# Designing a nanobody against YtxJ

The target is the bacillithiol system redox-active protein YtxJ from Flavobacteriaceae, possibly a single domain of it.

Target sequence: MGVFGNMFKKSSGQKKEEVKQNNINWIPLKTVDQIKAVTKRSHNKPVGIFKHSTRCAISKTVIKNFDQGFPKELNEKIDIFYIDLLNYRDVSNEVGYEYQVLHQSPQFLLINKGEAVLHASHYDITQIDLEKILK

Starting nanobody, numbered sequentially rather than by an antibody scheme: QVQLVESGGALVQPGGSLRLSCAASGRISGFYNRRWYRQAPGKEREWVAYIFPRTNDTLYEDSVKGRFTISRDDARNTVYLQMNSLKPEDTAVYYCAAKDMLNGERVKYWGQGTQVTVSS

In silico complex, binder last:
Amino acid sequence: MGVFGNMFKKSSGQKKEEVKQNNINWIPLKTVDQIKAVTKRSHNKPVGIFKHSTRCAISKTVIKNFDQGFPKELNEKIDIFYIDLLNYRDVSNEVGYEYQVLHQSPQFLLINKGEAVLHASHYDITQIDLEKILK
Amino acid sequence: QVQLVESGGALVQPGGSLRLSCAASGRISGFYNRRWYRQAPGKEREWVAYIFPRTNDTLYEDSVKGRFTISRDDARNTVYLQMNSLKPEDTAVYYCAAKDMLNGERVKYWGQGTQVTVSS
């Protein structure tokens, strides 16, 4: 379920108001061991990894816009993981080593068949046309 | 910048074993993601085994799981593939690949490959 996909909305604290919806079924990436699972999954369908800093205004804007622009039907074609950079720097570092992509914040990586086939940082993340890439 | 040299391929009977080696040389050591791939005649290159350099965890393609073992020797900057219980379907050119970041750009290296033939 999209439990972790809703955690950004919990920080805004409003239950009755449908101010935001999570289009992405966000999956938390909290352990280095999960990176092996990401690599394995990427041989069956693409996997996204979003590095997010809750203290960074750019990161907050970018992740919101990325989610709002994500067609919900793409959840069937891609699994998207989320790294909380404040609490899981070690996981973020290991992602960078494994997929050989220099760390940026915010950053999105697209993993396919065990490799980072695309990455983008900062506002460039919102320009990715995932629907076209995932055809 | 990085050179990969595979060795150990041979002709072997079904049920036999081989050990492949992939030696890396060049400016950067210890951080490369080194992996084994193979390409059978008329087929696309496919992954075989991964080793995760910082955790030493391993991952295997389903058809080789339990028969193949990837390992490394950091002192020799070498990655190995122990192949047991070989089958005719394992016949392929085996490649080692590595990735590196050079000046912020991804660079992928392939070895020349080593032929493994499983035939009676």

All structures and binding effects described here are computed, not measured.

## 1. What does Arg35Ser + Arg106Leu do to the starting nanobody?

Result: Predicted affinity is lower, so the starting design remains the reference, the best design so far. The mutations remove positive charges from CDR1 and CDR3. Neither nanobody is placed reliably on the target, so contacts cannot explain the difference.

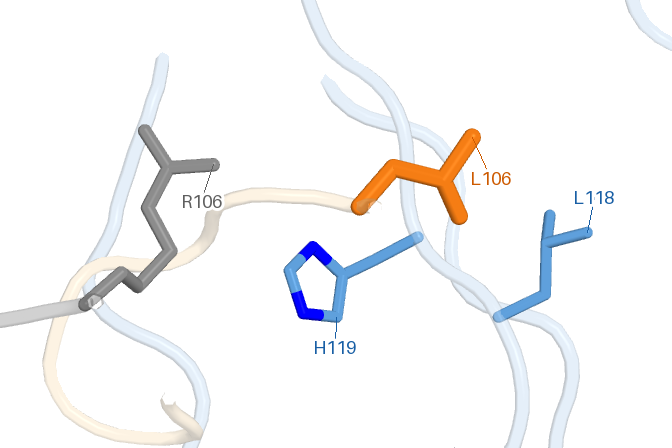
Arg106Leu near target Leu118 and His119, with the old binder laid onto the new pose (old side chain gray, new one orange, target residues blue). In every panel, a dashed line is a polar contact in that particular model; only those that persist from model to model count as bonds in the text.

## 2. How does Phe52Ser + Asp100Phe compare with the reference?

Result: By the model, this variant is less likely to bind. CDR2 gives up an aromatic ring, while CDR3 gains one in place of a negative charge. Again there is no dependable pose to interpret.

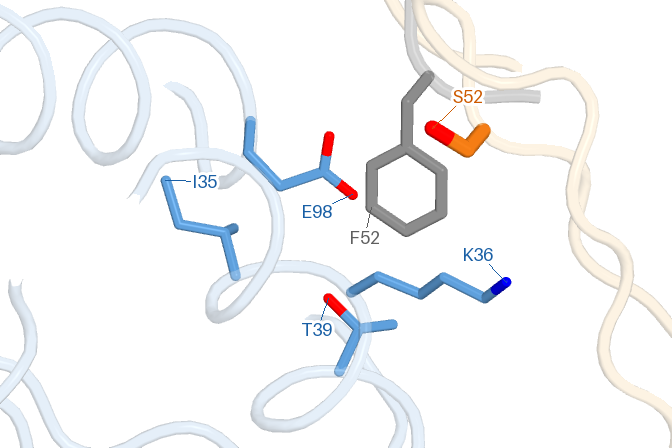
Phe52Ser beside target Ile35, Lys36, Thr39 and Glu98.

## 3. What follows from Asn33Ser + Phe52Trp + Asp57Ser?

Result: The modelled interface improves greatly, and this variant becomes the reference. A well-defined pose appears, with Ser33 in CDR1 hydrogen bonding to target Glu98. In CDR2, Trp52 lies against target Lys36, Thr39 and Glu98 and hydrogen bonds to that glutamate, while Ser57 rests on target Lys36.

Tryptophan offers a broader ring than phenylalanine and adds a hydrogen bond donor. Removing Asp57 may also ease repulsion from the target's glutamates, but the three contributions cannot be separated.

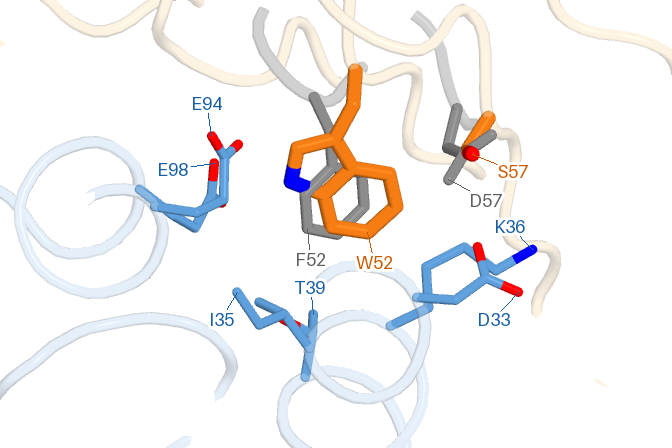
Phe52Trp and Asp57Ser among target Lys36, Thr39, Glu94 and Glu98.

## 4. What is the effect of Arg54Gly + Thr58Asp + Asp100Ile?

Result: Predicted affinity is far lower, and the pose becomes uncertain. In the reference's CDR2, Arg54 forms a salt bridge with target Glu94, and Thr58 makes a backbone hydrogen bond to target Lys36. Asp100 in CDR3 makes another to target Gln100. Glycine cannot keep the salt bridge, and the other mutations may disturb the loops that present those backbones.

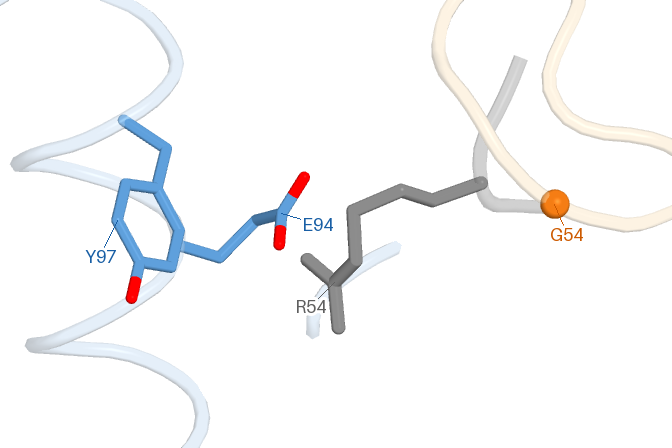
Arg54Gly beside target Glu94 and Tyr97.

## 5. How does Tyr50Pro + Lys99Gln + Arg106Ser fare?

Result: The modelled interface deteriorates sharply, leaving no reliable pose. In the reference, Tyr50 in CDR2 touches target Thr39 and hydrogen bonds to target His43. In CDR3, Lys99 forms salt bridges with target Glu98 and Glu115, and Arg106 hydrogen bonds to the target backbone at Gln100 and Ala116. The variant removes a ring and two charges, and proline may distort the strand, so several causes are plausible.

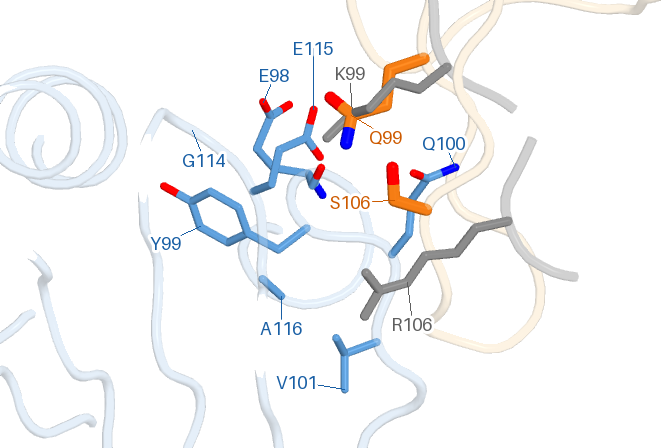
Lys99Gln and Arg106Ser, laid onto the reference pose, near target Glu98, Gln100, Glu115 and Ala116.

## 6. What happens with Ile28Thr + Arg106Lys?

Result: The model rates binding as far less likely and cannot place the variant with confidence. Ile28 in CDR1 has no consistent target contact, which turns suspicion toward position 106. Lysine keeps the charge but lacks arginine's branched set of donors, which may be needed to reach the target backbone at both Gln100 and Ala116. An indirect effect of Thr28 remains possible.

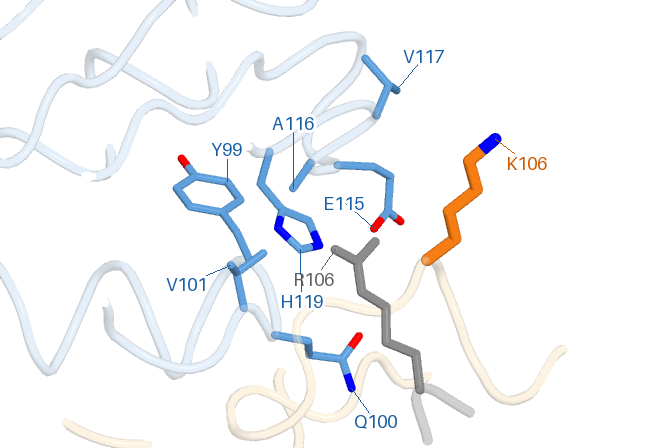
Arg106Lys, laid onto the reference pose, near target Gln100, Val101 and Ala116.

## 7. Does Trp52Tyr + Lys99Thr change the prediction?

Result: Predicted affinity drops steeply, and no convincing pose remains. Tyrosine is aromatic, but may not cover target Lys36 and Thr39 while bonding to target Glu98 as Trp52 does. Threonine cannot form the salt bridges of Lys99. Either mutation, or both, could be responsible.

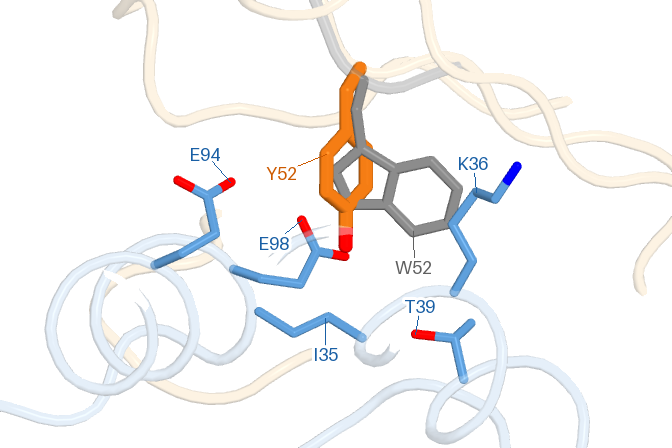
Trp52Tyr, laid onto the reference pose, beside target Lys36, Thr39 and Glu98.

## 8. What does Pro53Ser + Lys99Leu do?

Result: Predicted affinity is higher, and both mutations enter the reference. Position 53 in CDR2 has no consistent target contact before or after. Leu99 gives up lysine's salt bridges and only grazes target Glu115.

Elsewhere, Tyr50 gains packing against target His43, and Trp52 gains a hydrogen bond to the backbone of target Glu98. That glutamate loses a hydrogen bond with binder Ser33 and a salt bridge with binder Arg35, and binder Tyr32 leaves target Tyr97. This mixed exchange does not readily explain the gain, though CDR2 may sit better.

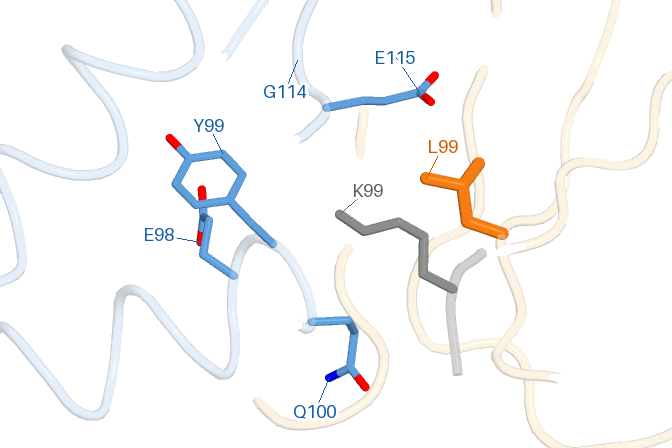
Lys99Leu among target Glu98, Gln100, Gly114 and Glu115.

## 9. How does the design respond to Arg54Asn + Thr58Trp + Leu59His?

Result: The modelled interface deteriorates severely, and the placement becomes unreliable. All three positions lie in CDR2. Arg54 pairs with target Glu94 and leans on target Tyr97, a role that short, neutral asparagine is unlikely to fill. Polar histidine may fit less well than Leu59 against target Thr39 and Lys40. Thr58 has no lasting contact in this reference, but tryptophan adds considerable bulk.

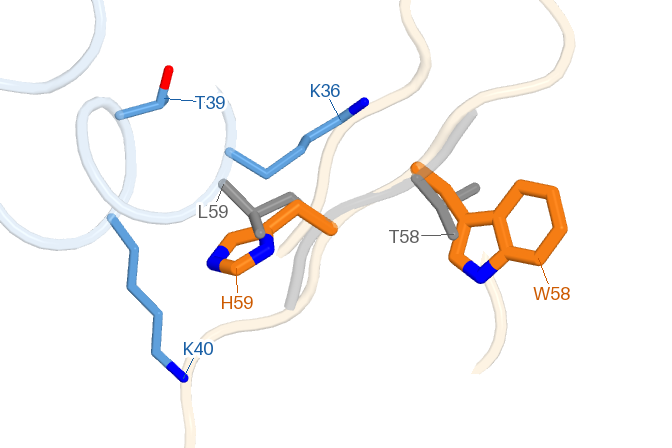
Leu59His and Thr58Trp, laid onto the reference pose, near target Lys36, Thr39 and Lys40.

## 10. What comes of Tyr32Phe + Arg35Glu + Leu59Met?

Result: This variant is much less likely to bind, by the model, and has no clear pose. In the reference's CDR1, Tyr32 rests on target Gln100 and Arg35 hydrogen bonds to the backbone of target Gly114. Glutamate reverses the charge and cannot donate that bond, making it the chemical suspect. The milder mutations could still disturb the packing of Tyr32 and Leu59.

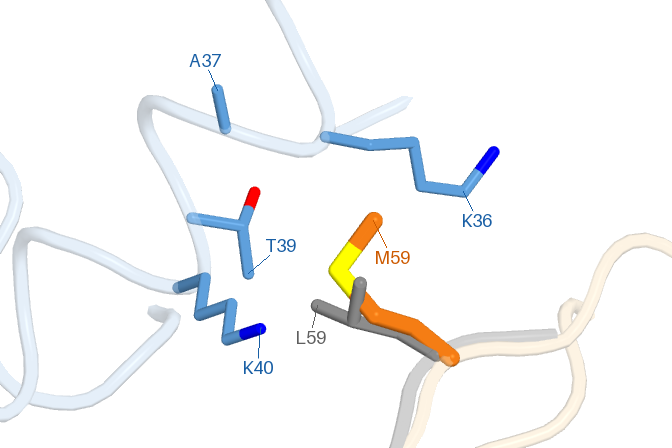
Leu59Met, laid onto the reference pose, beside target Lys36, Thr39 and Lys40.

## 11. Where does Trp52Met + Arg106His lead?

Result: Predicted affinity is much lower, with no trustworthy pose. Methionine lacks the flat ring that Trp52 lays against the target, as well as its donor for the backbone of target Glu98. Histidine is probably too short to reproduce the hydrogen bonds of Arg106.

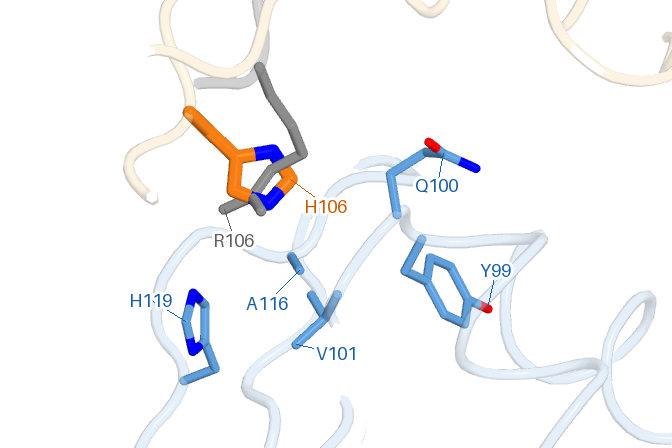
Arg106His near target Gln100, Val101, Ala116 and His119.

## 12. What difference does Tyr32Lys + Met101Asn make?

Result: Binding becomes far less likely in the model, and the pose is unresolved. Tyr32 in CDR1 and Met101 in CDR3 both lie against target Gln100 in the reference. A flexible charged chain and a shorter amide may leave that glutamine poorly covered, though this variant cannot show which mutation matters more.

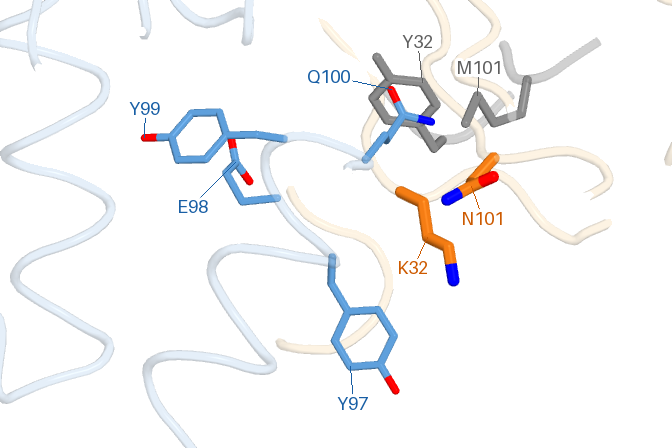
Tyr32Lys and Met101Asn near target Tyr97, Glu98, Tyr99 and Gln100.

## 13. How does Tyr50Gln + Met101Gln + Arg106Val compare?

Result: The modelled interface deteriorates greatly, and no firm placement emerges. Glutamine can hydrogen bond, but lacks the ring that Tyr50 sets against target Thr39 and His43. Gln101 puts a polar group where methionine meets target Gln100, and the side chain of Val106 cannot bond to the target backbone. These effects may add up.

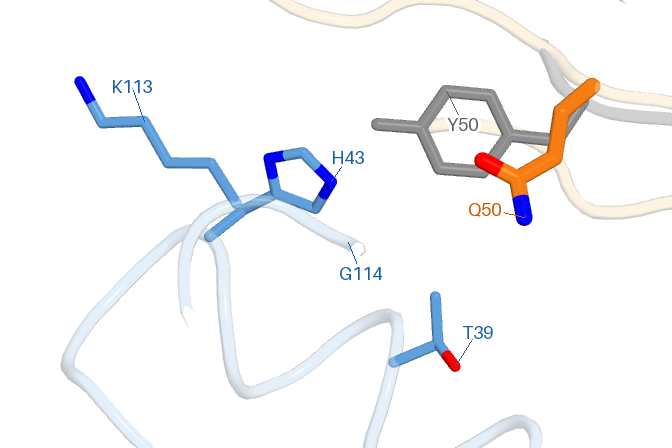
Tyr50Gln, laid onto the reference pose, near target Thr39, His43, Lys113 and Gly114.

## 14. What is the effect of Tyr32Phe + Thr55Asn + Ser57Lys?

Result: Predicted affinity is far lower. Phe32 keeps tyrosine's contact with target Gln100, and Asn55 in CDR2 hydrogen bonds to target Glu94, which threonine only brushes. Lys57 trades serine's hydrogen bond to target Lys36 for packing there, plus salt bridges with target Glu94 and Glu98.

However, the pose shifts, and Trp52 loses its packing against target Lys36 and Thr39. The new polar contacts apparently do not compensate for unseating the tryptophan.

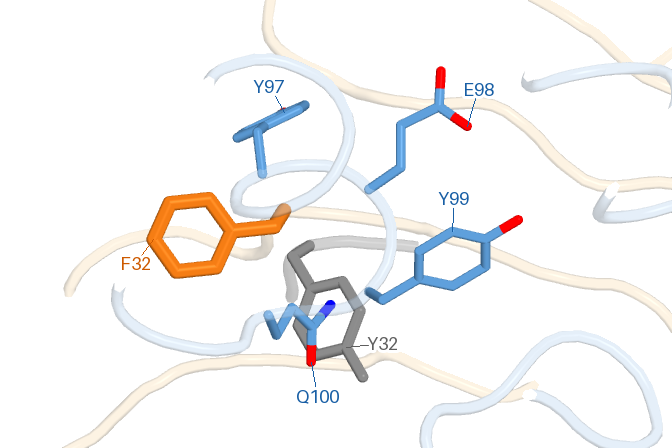
Tyr32Phe beside target Tyr97, Glu98, Tyr99 and Gln100.

## 15. What happens with Tyr32Met + Leu99Lys?

Result: The model finds this variant far less likely to bind and gives it no dependable pose. Methionine removes the ring resting on target Gln100, while lysine replaces leucine's light touch on target Glu115. Because Lys99 supports a clear pose in variant 3, losing Tyr32 is the likelier cause, although Lys99 now accompanies Ser53.

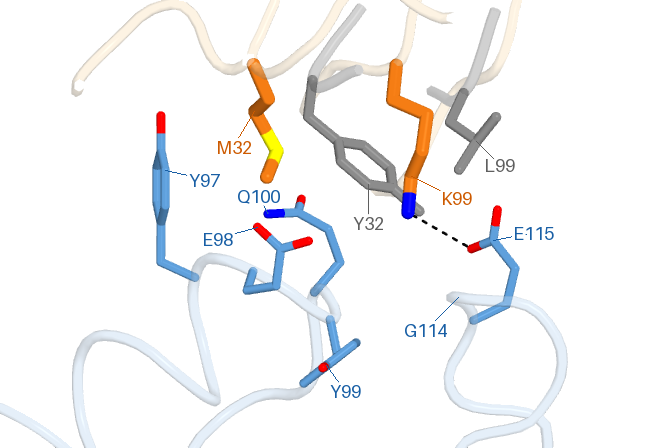
Tyr32Met and Leu99Lys near target Glu98, Gln100 and Glu115.

## 16. How does Ser57Ile + Lys108Tyr fare?

Result: Predicted affinity falls sharply, along with confidence in the pose. Ser57 hydrogen bonds to target Lys36, and Lys108 in CDR3 lies against target Glu115 and forms a salt bridge with it. Isoleucine has no hydroxyl and tyrosine no positive charge, so the variant probably forfeits both polar links.

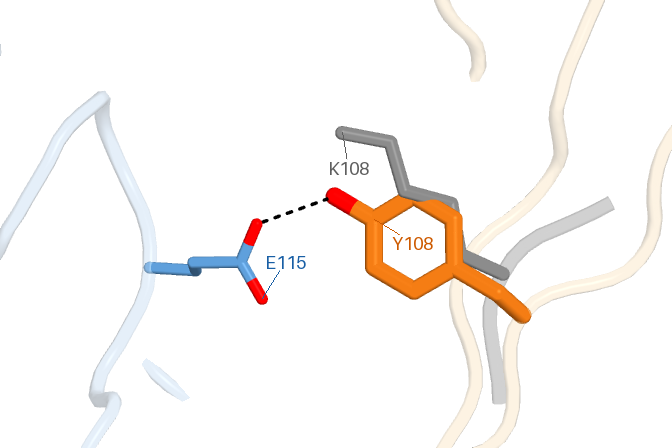
Lys108Tyr beside target Glu115.

## 17. What follows from Tyr32Val + Arg35Leu + Tyr50Val?

Result: The modelled interface deteriorates heavily, and the binder's position is uncertain. Valines probably cannot match the tyrosines' reach toward target Gln100, Thr39 and His43. The nonpolar replacements also cannot supply the side-chain hydrogen bonds from Tyr50 to target His43 or from Arg35 to target Gly114.

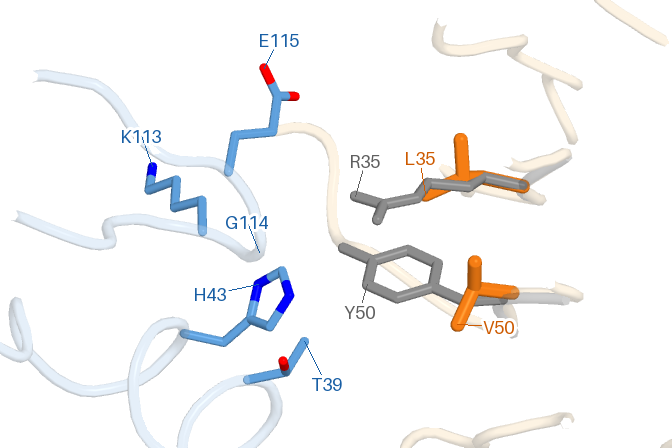
Tyr50Val and Arg35Leu, laid onto the reference pose, near target Thr39, His43 and Gly114.

## 18. What does Asn56Gly + Met101Asn do?

Result: The modelled interface improves, and this variant becomes the reference. Asn101 keeps methionine's packing against target Gln100 and adds a hydrogen bond, as suits two amides. Position 56 in CDR2 makes no consistent target contact either way, though glycine may ease the loop's turn, so neither mutation earns sole credit. Met101Asn also appears in variant 12, which suggests that Tyr32Lys drives the loss there.

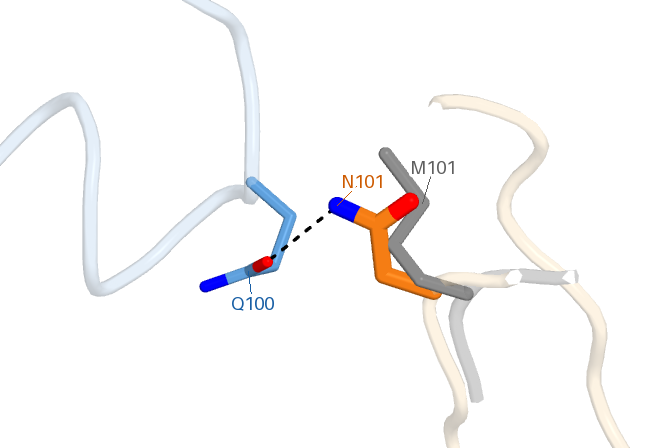
Met101Asn beside target Gln100.

## The resulting design

Variant 18 is the best overall, with a confidently modelled interface and far higher predicted affinity than the start. It carries Asn33Ser + Phe52Trp + Pro53Ser + Asn56Gly + Asp57Ser + Lys99Leu + Met101Asn.

Final sequence: QVQLVESGGALVQPGGSLRLSCAASGRISGFYSRRWYRQAPGKEREWVAYIWSRTGSTLYEDSVKGRFTISRDDARNTVYLQMNSLKPEDTAVYYCAALDNLNGERVKYWGQGTQVTVSS

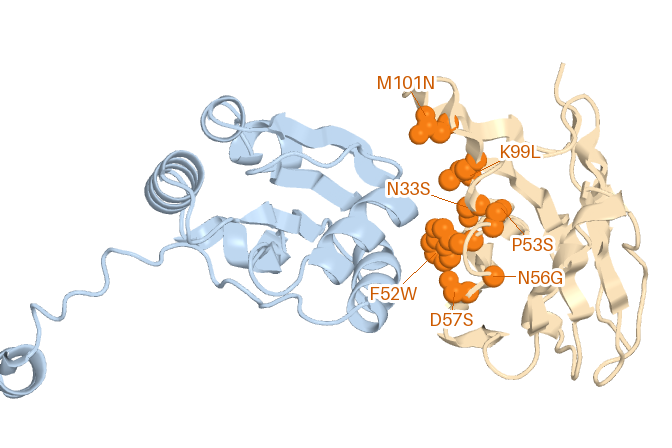
The whole final complex, with the target pale blue, the binder pale orange and side chains that differ from the start as orange spheres.

## What the predictions favor

Along the target helix bearing Lys36, Thr39, Lys40 and His43, the predictions favor broad aromatic and nonpolar side chains: binder Tyr50, Trp52 and Leu59. Trp52 appears central, since it also hydrogen bonds to target Glu98. A small hydroxyl side chain at binder position 57 suits target Lys36. In the binder framework, Trp47 lies against target Lys40 and His43, and Asp62 pairs with that lysine, while Lys65 brings a like charge close to it. These framework positions remain untested.

Around target Gln100, the predictions favor an aromatic ring at binder position 32, a small amide at 101 and arginine at 106 to bond with the target backbone. Binder Arg35 similarly reaches the backbone of target Gly114. Positive charges at binder positions 54 and 108 match target Glu94 and Glu115, whereas leucine serves at binder position 99.

The predictions argue against shrinking the interface aromatics, replacing the contacting arginines, or adding salt bridges at the expense of Trp52 packing. Because every variant combines mutations, each preference is an inference. Together they point to well-seated rings surrounded by hydrogen bond donors with suitable reach.